A phenylalanine on a loop of the target protein ASZ1, from birds (Neognathae), offers a flat, oily ring to any partner that approaches. Near it lie a tryptophan, a loop with both charged and aromatic side chains, and a helix bearing lysines. Our binder is a nanobody, and we will change it one candidate at a time.

The target sequence, possibly a single domain of the protein: MLQADKNEALKKALFRGDASLIEELLNSGISIETSFQFGWTPLMCAASVANFAVVRLLLDRGANACFEIDKYTVLMAACTAQASEENILNTVELLLSRNADPNLTCRY

The starting nanobody: QVQLQESGGGLVQAGGSLRLSCAASGNGFRNMVMGWYRQAPGKEREFVAGIVYDIPSYADSVKGRFTISRDNAKNTVYLQMNSLKPEDTAVYYCAAEEIGSPDDYWGQGTQVTVSS

The two are predicted to dock like this:
Amino acid sequence: MLQADKNEALKKALFRGDASLIEELLNSGISIETSFQFGWTPLMCAASVANFAVVRLLLDRGANACFEIDKYTVLMAACTAQASEENILNTVELLLSRNADPNLTCRY
Amino acid sequence: QVQLQESGGGLVQAGGSLRLSCAASGNGFRNMVMGWYRQAPGKEREFVAGIVYDIPSYADSVKGRFTISRDNAKNTVYLQMNSLKPEDTAVYYCAAEEIGSPDDYWGQGTQVTVSS
Repeated sequence: MLQADKNEALKKALFRGDASLIEELLNSGISIETSFQFGWTPLMCAASVANFAVVRLLLDRGANACFEIDKYTVLMAACTAQASEENILNTVELLLSRNADPNLTCRY
Repeated sequence: QVQLQESGGGLVQAGGSLRLSCAASGNGFRNMVMGWYRQAPGKEREFVAGIVYDIPSYADSVKGRFTISRDNAKNTVYLQMNSLKPEDTAVYYCAAEEIGSPDDYWGQGTQVTVSS
């Protein structure tokens, strides 16, 4: 699989929550901090859908919970997710437990 | 389905300015990351600027010279390009991605040529 195809497969797997494929692709050598369109990281993509299991998987593999693009943070992505309030709260709580900066949270 | 239409490209002398526009059709404009990429001949397409809600971001090569903005009432994003250099010569593509989705959208591109 070409590198560009692997990056696209990872992006799609992050949004649909396919944890097995995510791990396979990361084990194949794609950086945990790889940059997608507009500079998004895997953690930011997973946070944007408030998928607790995928966010936990990425954090356990060393993803940067304090990542931001200028002033748009992983916490903001989680806070604006179109998901249940419970999933959003659990995901935000997890990010905070892993050193996400609460002063940059939930402005939207 | 979202469609993106760029305008405002052209020929300009070094040191000059241009303003690009990208009109988006479709619903959900406010929930999109909007931005600009560019591609010079023989090079890969590269990020120029993006905007998430009202928070802009820029490639290092354009910081301080380019400004991205959006007008949600007109479903339009703008790129103000000042202090243009010959190395800014490229086809500029409008790009959009819906937050929470892997789907992305691209315009057809508008040529910007900066002469010495």

Residues are numbered sequentially along each chain, not by an antibody scheme. Every structure and outcome here is computed, and none has been confirmed by experiment.

At the start, the binder's Val33, Tyr37, Phe47 and Glu97 gather around that ring, the target's Phe38. The binder's CDR2 loop meets the target's Lys71 and Tyr72, while Pro102 in CDR3 rests against the target's Lys11, Lys12 and Phe15. Mutations are always in the binder, and each candidate is compared with the baseline, the best design so far.

Is G35S+D54E+A95D+D104Y a stronger or weaker binder than the baseline? Prediction: weaker. The candidate has no reliable docked position, so we can reason only from the old contacts. The binder's Gly35 and Ala95 sit at the edge of the target's Phe38, Asp104 lies against the target's Gln37, and Asp54 has no steady partner. A charge at position 95, beside an oily ring, could be costly, but the four mutations cannot be separated.

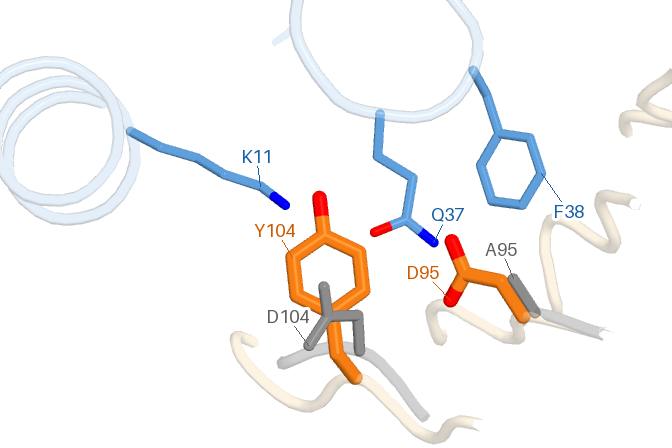
D104Y and A95D, laid onto the earlier pose near the target's Lys11, Gln37 and Phe38, with old side chains gray, new ones orange and target residues blue. Each close-up shows one of several predicted models, with close polar atoms joined by dashes; only those that persist from model to model count as bonds in the text.

What is the verdict on M34I+G35N+E97Q+S101A? Prediction: unfavorable, with weaker binding. Again the placement is uncertain. The binder's Glu97 has a salt bridge to the target's Lys11, which neutral glutamine cannot keep. The binder's Met34 and Gly35 graze the target's Phe38, and Ser101 grazes its Phe15. Lost charge pairing or crowding near Phe38 might each contribute.

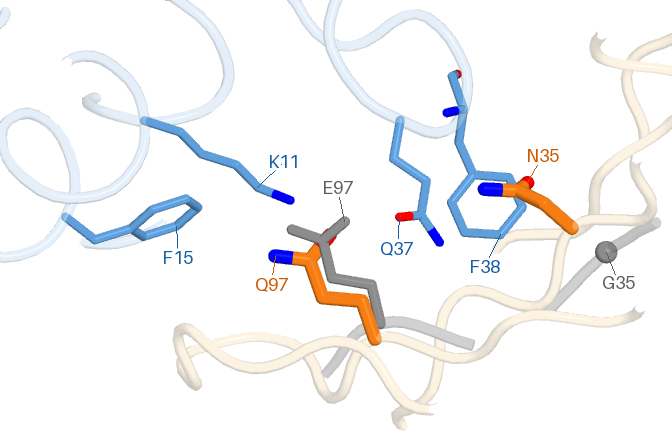
E97Q and G35N, laid onto the earlier pose near the target's Lys11, Phe15, Gln37 and Phe38.

What does V33P do to binding? Prediction: decline. Valine at this CDR1 position leans on the target's Phe38 and Trp40, and with proline the complex cannot be modelled with confidence. Proline folds its side chain back onto the backbone, so in these surroundings it may leave the two rings less well covered.

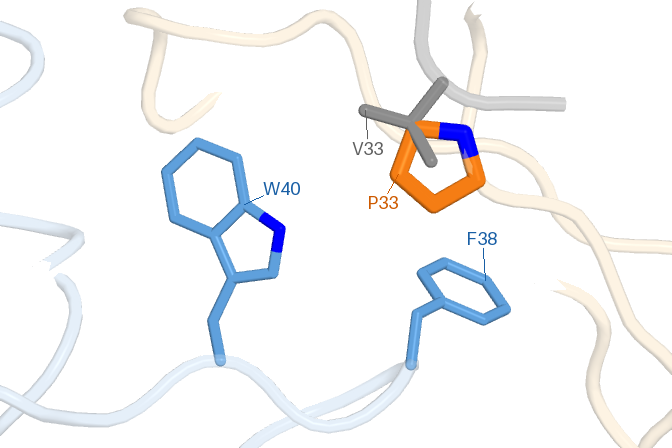
V33P beside the target's Phe38 and Trp40.

If the baseline acquires Y58Q+A95S+S101Q, which way does binding move? Prediction: downward, most likely. The binder's Tyr58, Ala95 and Ser101 make only glancing contacts, with the target's Asp70, its Gln37 and Phe38, and its Phe15, respectively. No dependable pose emerges, and such light contacts do little to explain the loss. We keep the starting design.

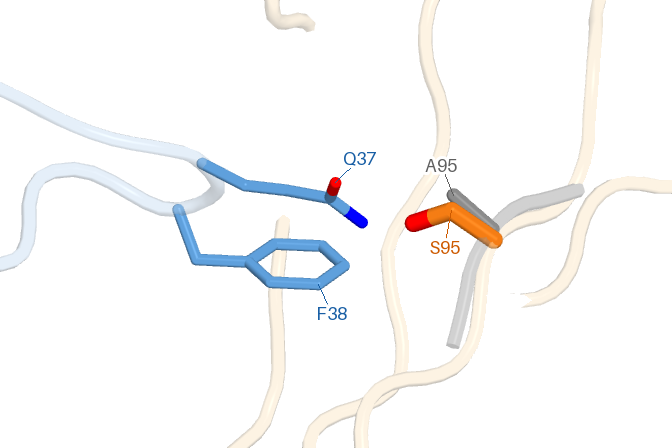
A95S, laid onto the earlier pose near the target's Gln37 and Phe38.

True or false: with I55F, the binder holds the target just as well as the baseline does. Prediction: false; it binds far better. Isoleucine at this CDR2 position lies against the target's Lys71 and Tyr72. Phenylalanine keeps both and reaches the target's Met76, while the binder's Ile99 settles onto the target's Trp40. A broad ring probably suits this patch, where an aromatic, a methionine and the carbon stem of a lysine all offer nonpolar surface. I55F enters the baseline.

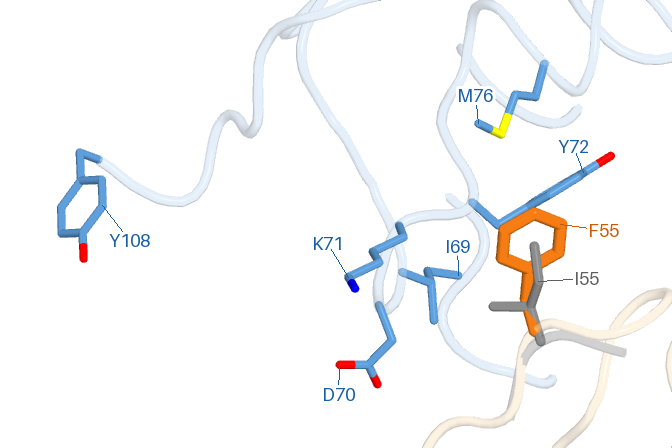
I55F among the target's Ile69, Asp70, Lys71, Tyr72 and Met76.

Does V52P improve the fit to the target? Prediction: no, binding worsens greatly. The binder's Val52 rests on the target's Tyr72, and the proline version finds no convincing placement. Proline restricts the backbone and has no amide hydrogen to donate, so it may distort CDR2.

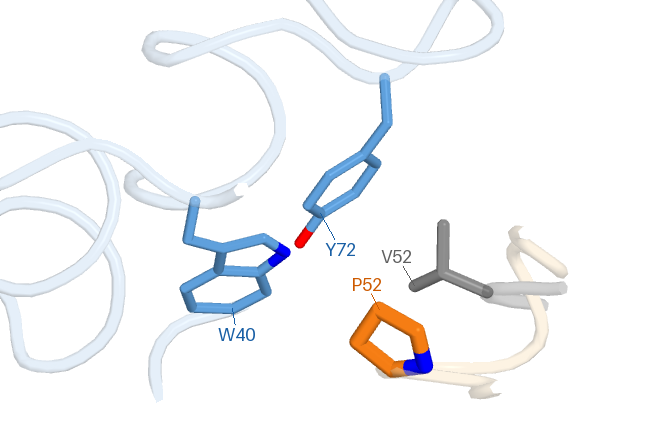
V52P near the target's Trp40 and Tyr72.

Does F55G give a stronger or a weaker binder? Prediction: much weaker. Glycine removes the ring that covers the target's Lys71, Tyr72 and Met76, and the docking becomes uncertain. This version of the interface seems to depend on that packing, and Phe55 stays in the baseline.

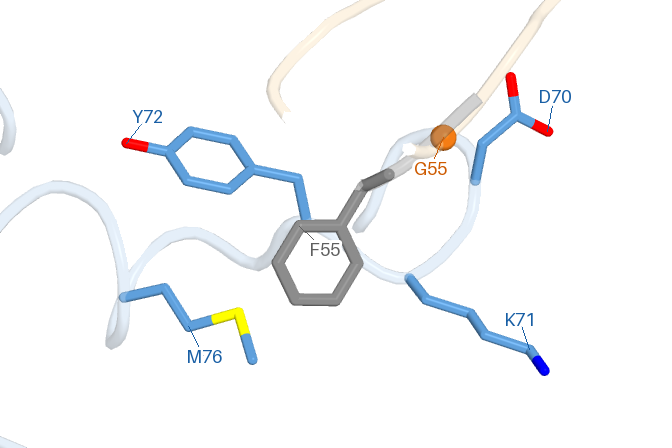
F55G beside the target's Asp70, Lys71, Tyr72 and Met76.

How should we judge V33P+D54E+F55G+E97M? Prediction: favorable, with stronger binding, although V33P and F55G each lost ground alone. In CDR2, the binder's Gly55 and Val52 now make backbone hydrogen bonds with the target's Asp70, and Val52 also reaches the target's Phe38. The binder's Glu54, longer than the unpartnered aspartate it replaces, forms a salt bridge with the target's Lys71. Some contacts go, including those from the binder's Tyr53 to the target's Thr80 and from its Ser57 to Asp70.

Meanwhile, the binder's Pro33 keeps the target's Phe38 but lets go of Trp40. The binder's Met97 gives up the salt bridge to the target's Lys11 and covers both rings. Plausibly, methionine makes up for what proline leaves bare, while glycine lets CDR2 reseat itself. No single mutation can take the credit, and all four join the baseline.

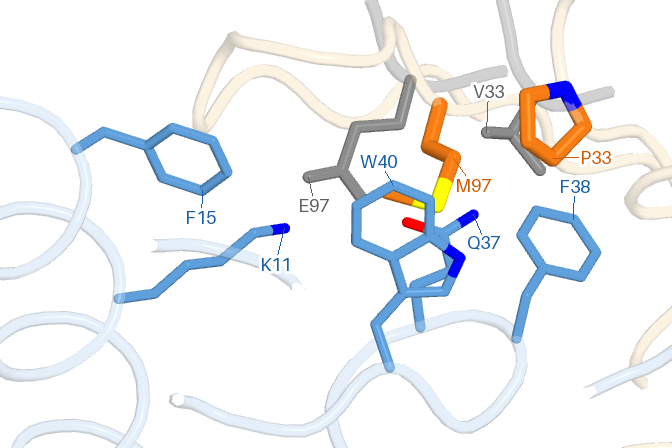
E97M and V33P near the target's Lys11, Phe15, Gln37, Phe38 and Trp40.

What verdict describes the effect of V52I+S57T+D104E? Prediction: improvement. The binder's Ile52 trades the target's Tyr72 for Ile69 while keeping its contacts with Phe38 and Asp70. The binder's Glu54 gains a backbone hydrogen bond to Asp70, which Thr57 just brushes. In CDR3, Glu104 retains the salt bridge to the target's Lys11 that Asp104 makes in the baseline, and now also lies along that lysine, though it remains near the like charge of the target's Glu8. Slightly longer side chains may fill the interface better. All three are carried forward.

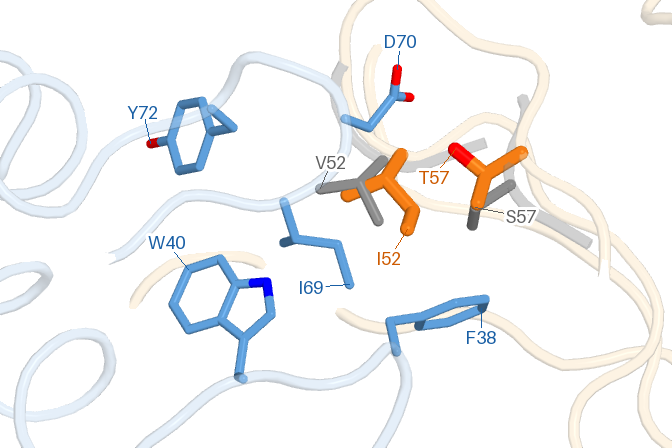
V52I and S57T near the target's Phe38, Trp40, Ile69, Asp70 and Tyr72.

Suppose we add Y105F: where does binding go? Prediction: probably nowhere; it stays about flat. Either ring at this CDR3 position only skims the target's Gln37, so the tyrosine hydroxyl appears to contribute little. The baseline keeps Tyr105.

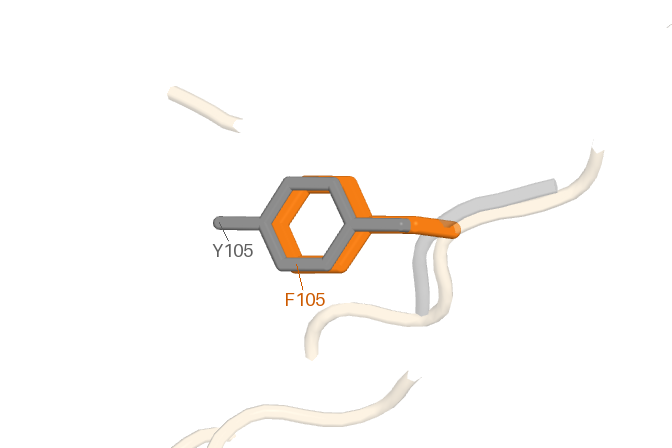
Y105F, with no target residue close enough to be drawn.

True or false: P33M+I51L+P102R+E104S leaves binding as it is. Prediction: false; the candidate binds far less well. It has no trustworthy pose. The binder's Pro102 normally nestles against the target's Lys11, Lys12 and Phe15, with a backbone hydrogen bond to Lys11. Arginine brings positive charge toward those lysines just as Ser104 removes the acid that pairs with Lys11. That is a plausible penalty, but the mutations at position 33, on the target's Phe38, and position 51, at the fringe of its Asp70, may also matter.

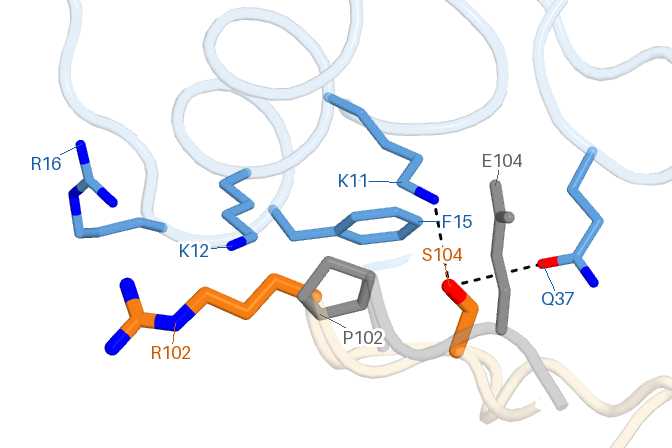
P102R and E104S near the target's Lys11, Lys12, Phe15, Arg16 and Gln37.

Does E98I make the interface more complementary? Prediction: binding improves, although the contacts do not tell us why. Neither glutamate nor isoleucine at this CDR3 position touches the target steadily. The effect may be indirect, perhaps through the shape of the loop between the binder's Met97 and Ile99. Ile98 becomes part of the baseline.

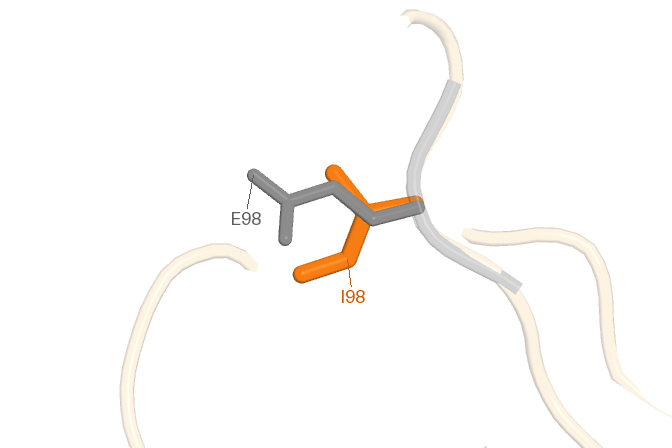
E98I, with no target residue near enough to be drawn.

Is P33I+S101A+Y105H stronger or weaker than the baseline? Prediction: weaker. The binder's Ile33 keeps the target's Phe38 and adds Trp40, while Ala101 and His105 remain marginal, as their predecessors are. But CDR2 shifts: the binder's Ile52 loses the target's Phe38 and Asp70, backbone hydrogen bond included, and moves onto Tyr72, while Thr57 meets the target's Ile69. The contacts gained apparently do not repay the loosened hold on Asp70, though we cannot assign the shift to one mutation.

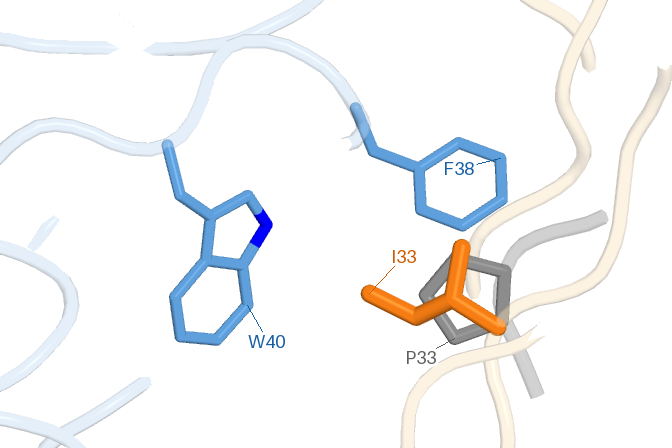
P33I beside the target's Phe38 and Trp40.

What is the verdict on G100K+S101T+P102V? Prediction: strongly unfavorable, with much weaker binding. The model cannot place this candidate securely. The binder's Gly100 passes close to the target's Phe15, Ser48 and Val49, where a lysine may not fit. Its Ser101 skims Phe15, and its Pro102 sits on the helix bearing the target's Lys11 and Lys12. Replacing glycine and proline together could well reshape this stretch of CDR3.

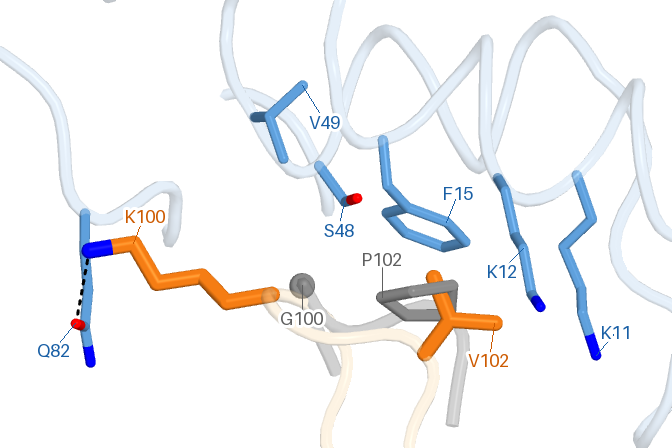
P102V and G100K near the target's Lys11, Lys12, Phe15, Ser48 and Val49.

What change in binding follows from T57S? Prediction: none, or close to it. Both side chains only brush the target's Asp70, and the loss of packing between the binder's Pro102 and the target's Lys11 has no evident cost. This suggests that the earlier gain from V52I+S57T+D104E owes little to the threonine, which nevertheless stays in the baseline.

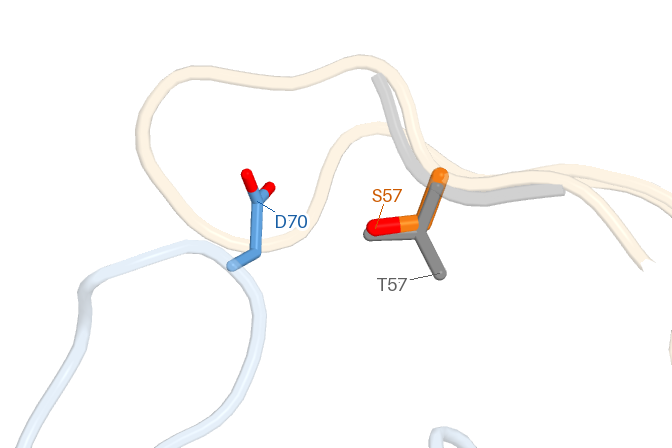
T57S beside the target's Asp70.

Given I52V+E54D+P102Y+E104D, which direction does binding take? Prediction: steeply downward, most likely. No credible pose is found. Three mutations shorten binder side chains that reach the target: Ile52 to Phe38 and Ile69, Glu54 to Lys71, and Glu104 to Lys11. The fourth puts a bulky tyrosine where Pro102 meets the target's helix. Val52 and Asp104 both appear in an earlier baseline, which casts more suspicion on the other two without isolating either.

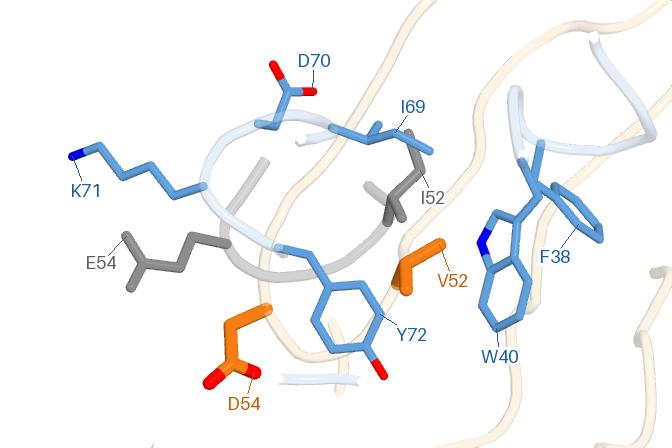
I52V and E54D near the target's Phe38, Trp40, Ile69, Asp70, Lys71 and Tyr72.

The best design overall is the baseline reached with E98I, which differs from the start by V33P+V52I+D54E+I55G+S57T+E97M+E98I+D104E. It is predicted to bind far better than the starting nanobody, and its interface is modelled with confidence.

Its sequence: QVQLQESGGGLVQAGGSLRLSCAASGNGFRNMPMGWYRQAPGKEREFVAGIIYEGPTYADSVKGRFTISRDNAKNTVYLQMNSLKPEDTAVYYCAAMIIGSPDEYWGQGTQVTVSS

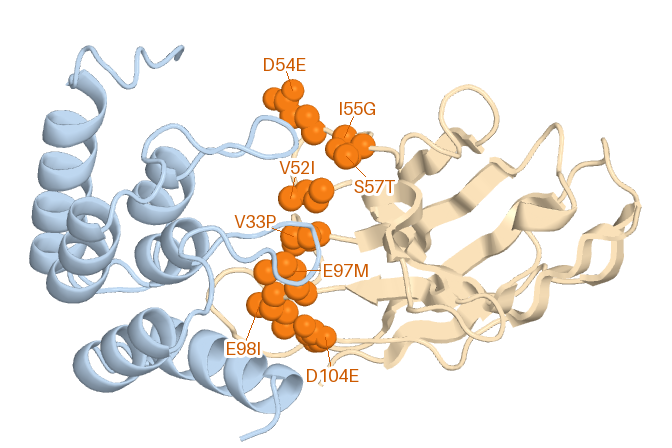
The final complex, with the target pale blue, the binder pale orange and the side chains that differ from the start as orange spheres.

So what does this target want? The predictions favor a nonpolar and aromatic enclosure for its Phe38, built from the binder's Pro33, Tyr37, Phe47, Ile52, Ala95 and Met97, with Tyr37 also hydrogen bonding to the backbone of Phe38. They favor hydrophobic cover for the target's Trp40, supplied by Met97 and Ile99. At the target's Asp70, they favor backbone hydrogen bonds from binder positions 52 to 55, with the ring of Tyr53 against the target's Tyr72 and Met76. Position 55 depends on context: phenylalanine does well in the original setting, and glycine only alongside its companion mutations.

The favored design also pairs the target's Lys71 and Lys11 with glutamates at binder positions 54 and 104, keeps the compact Pro102 against the helix, and prefers isoleucine to glutamate at 98. The modest swaps tried alone at 57 and 105 make little difference. The predictions argue against proline at 52 and, less firmly because these changes come in groups, against replacing Pro102, enlarging Gly100, or putting polar side chains at 35 and 95 beside the target's Phe38.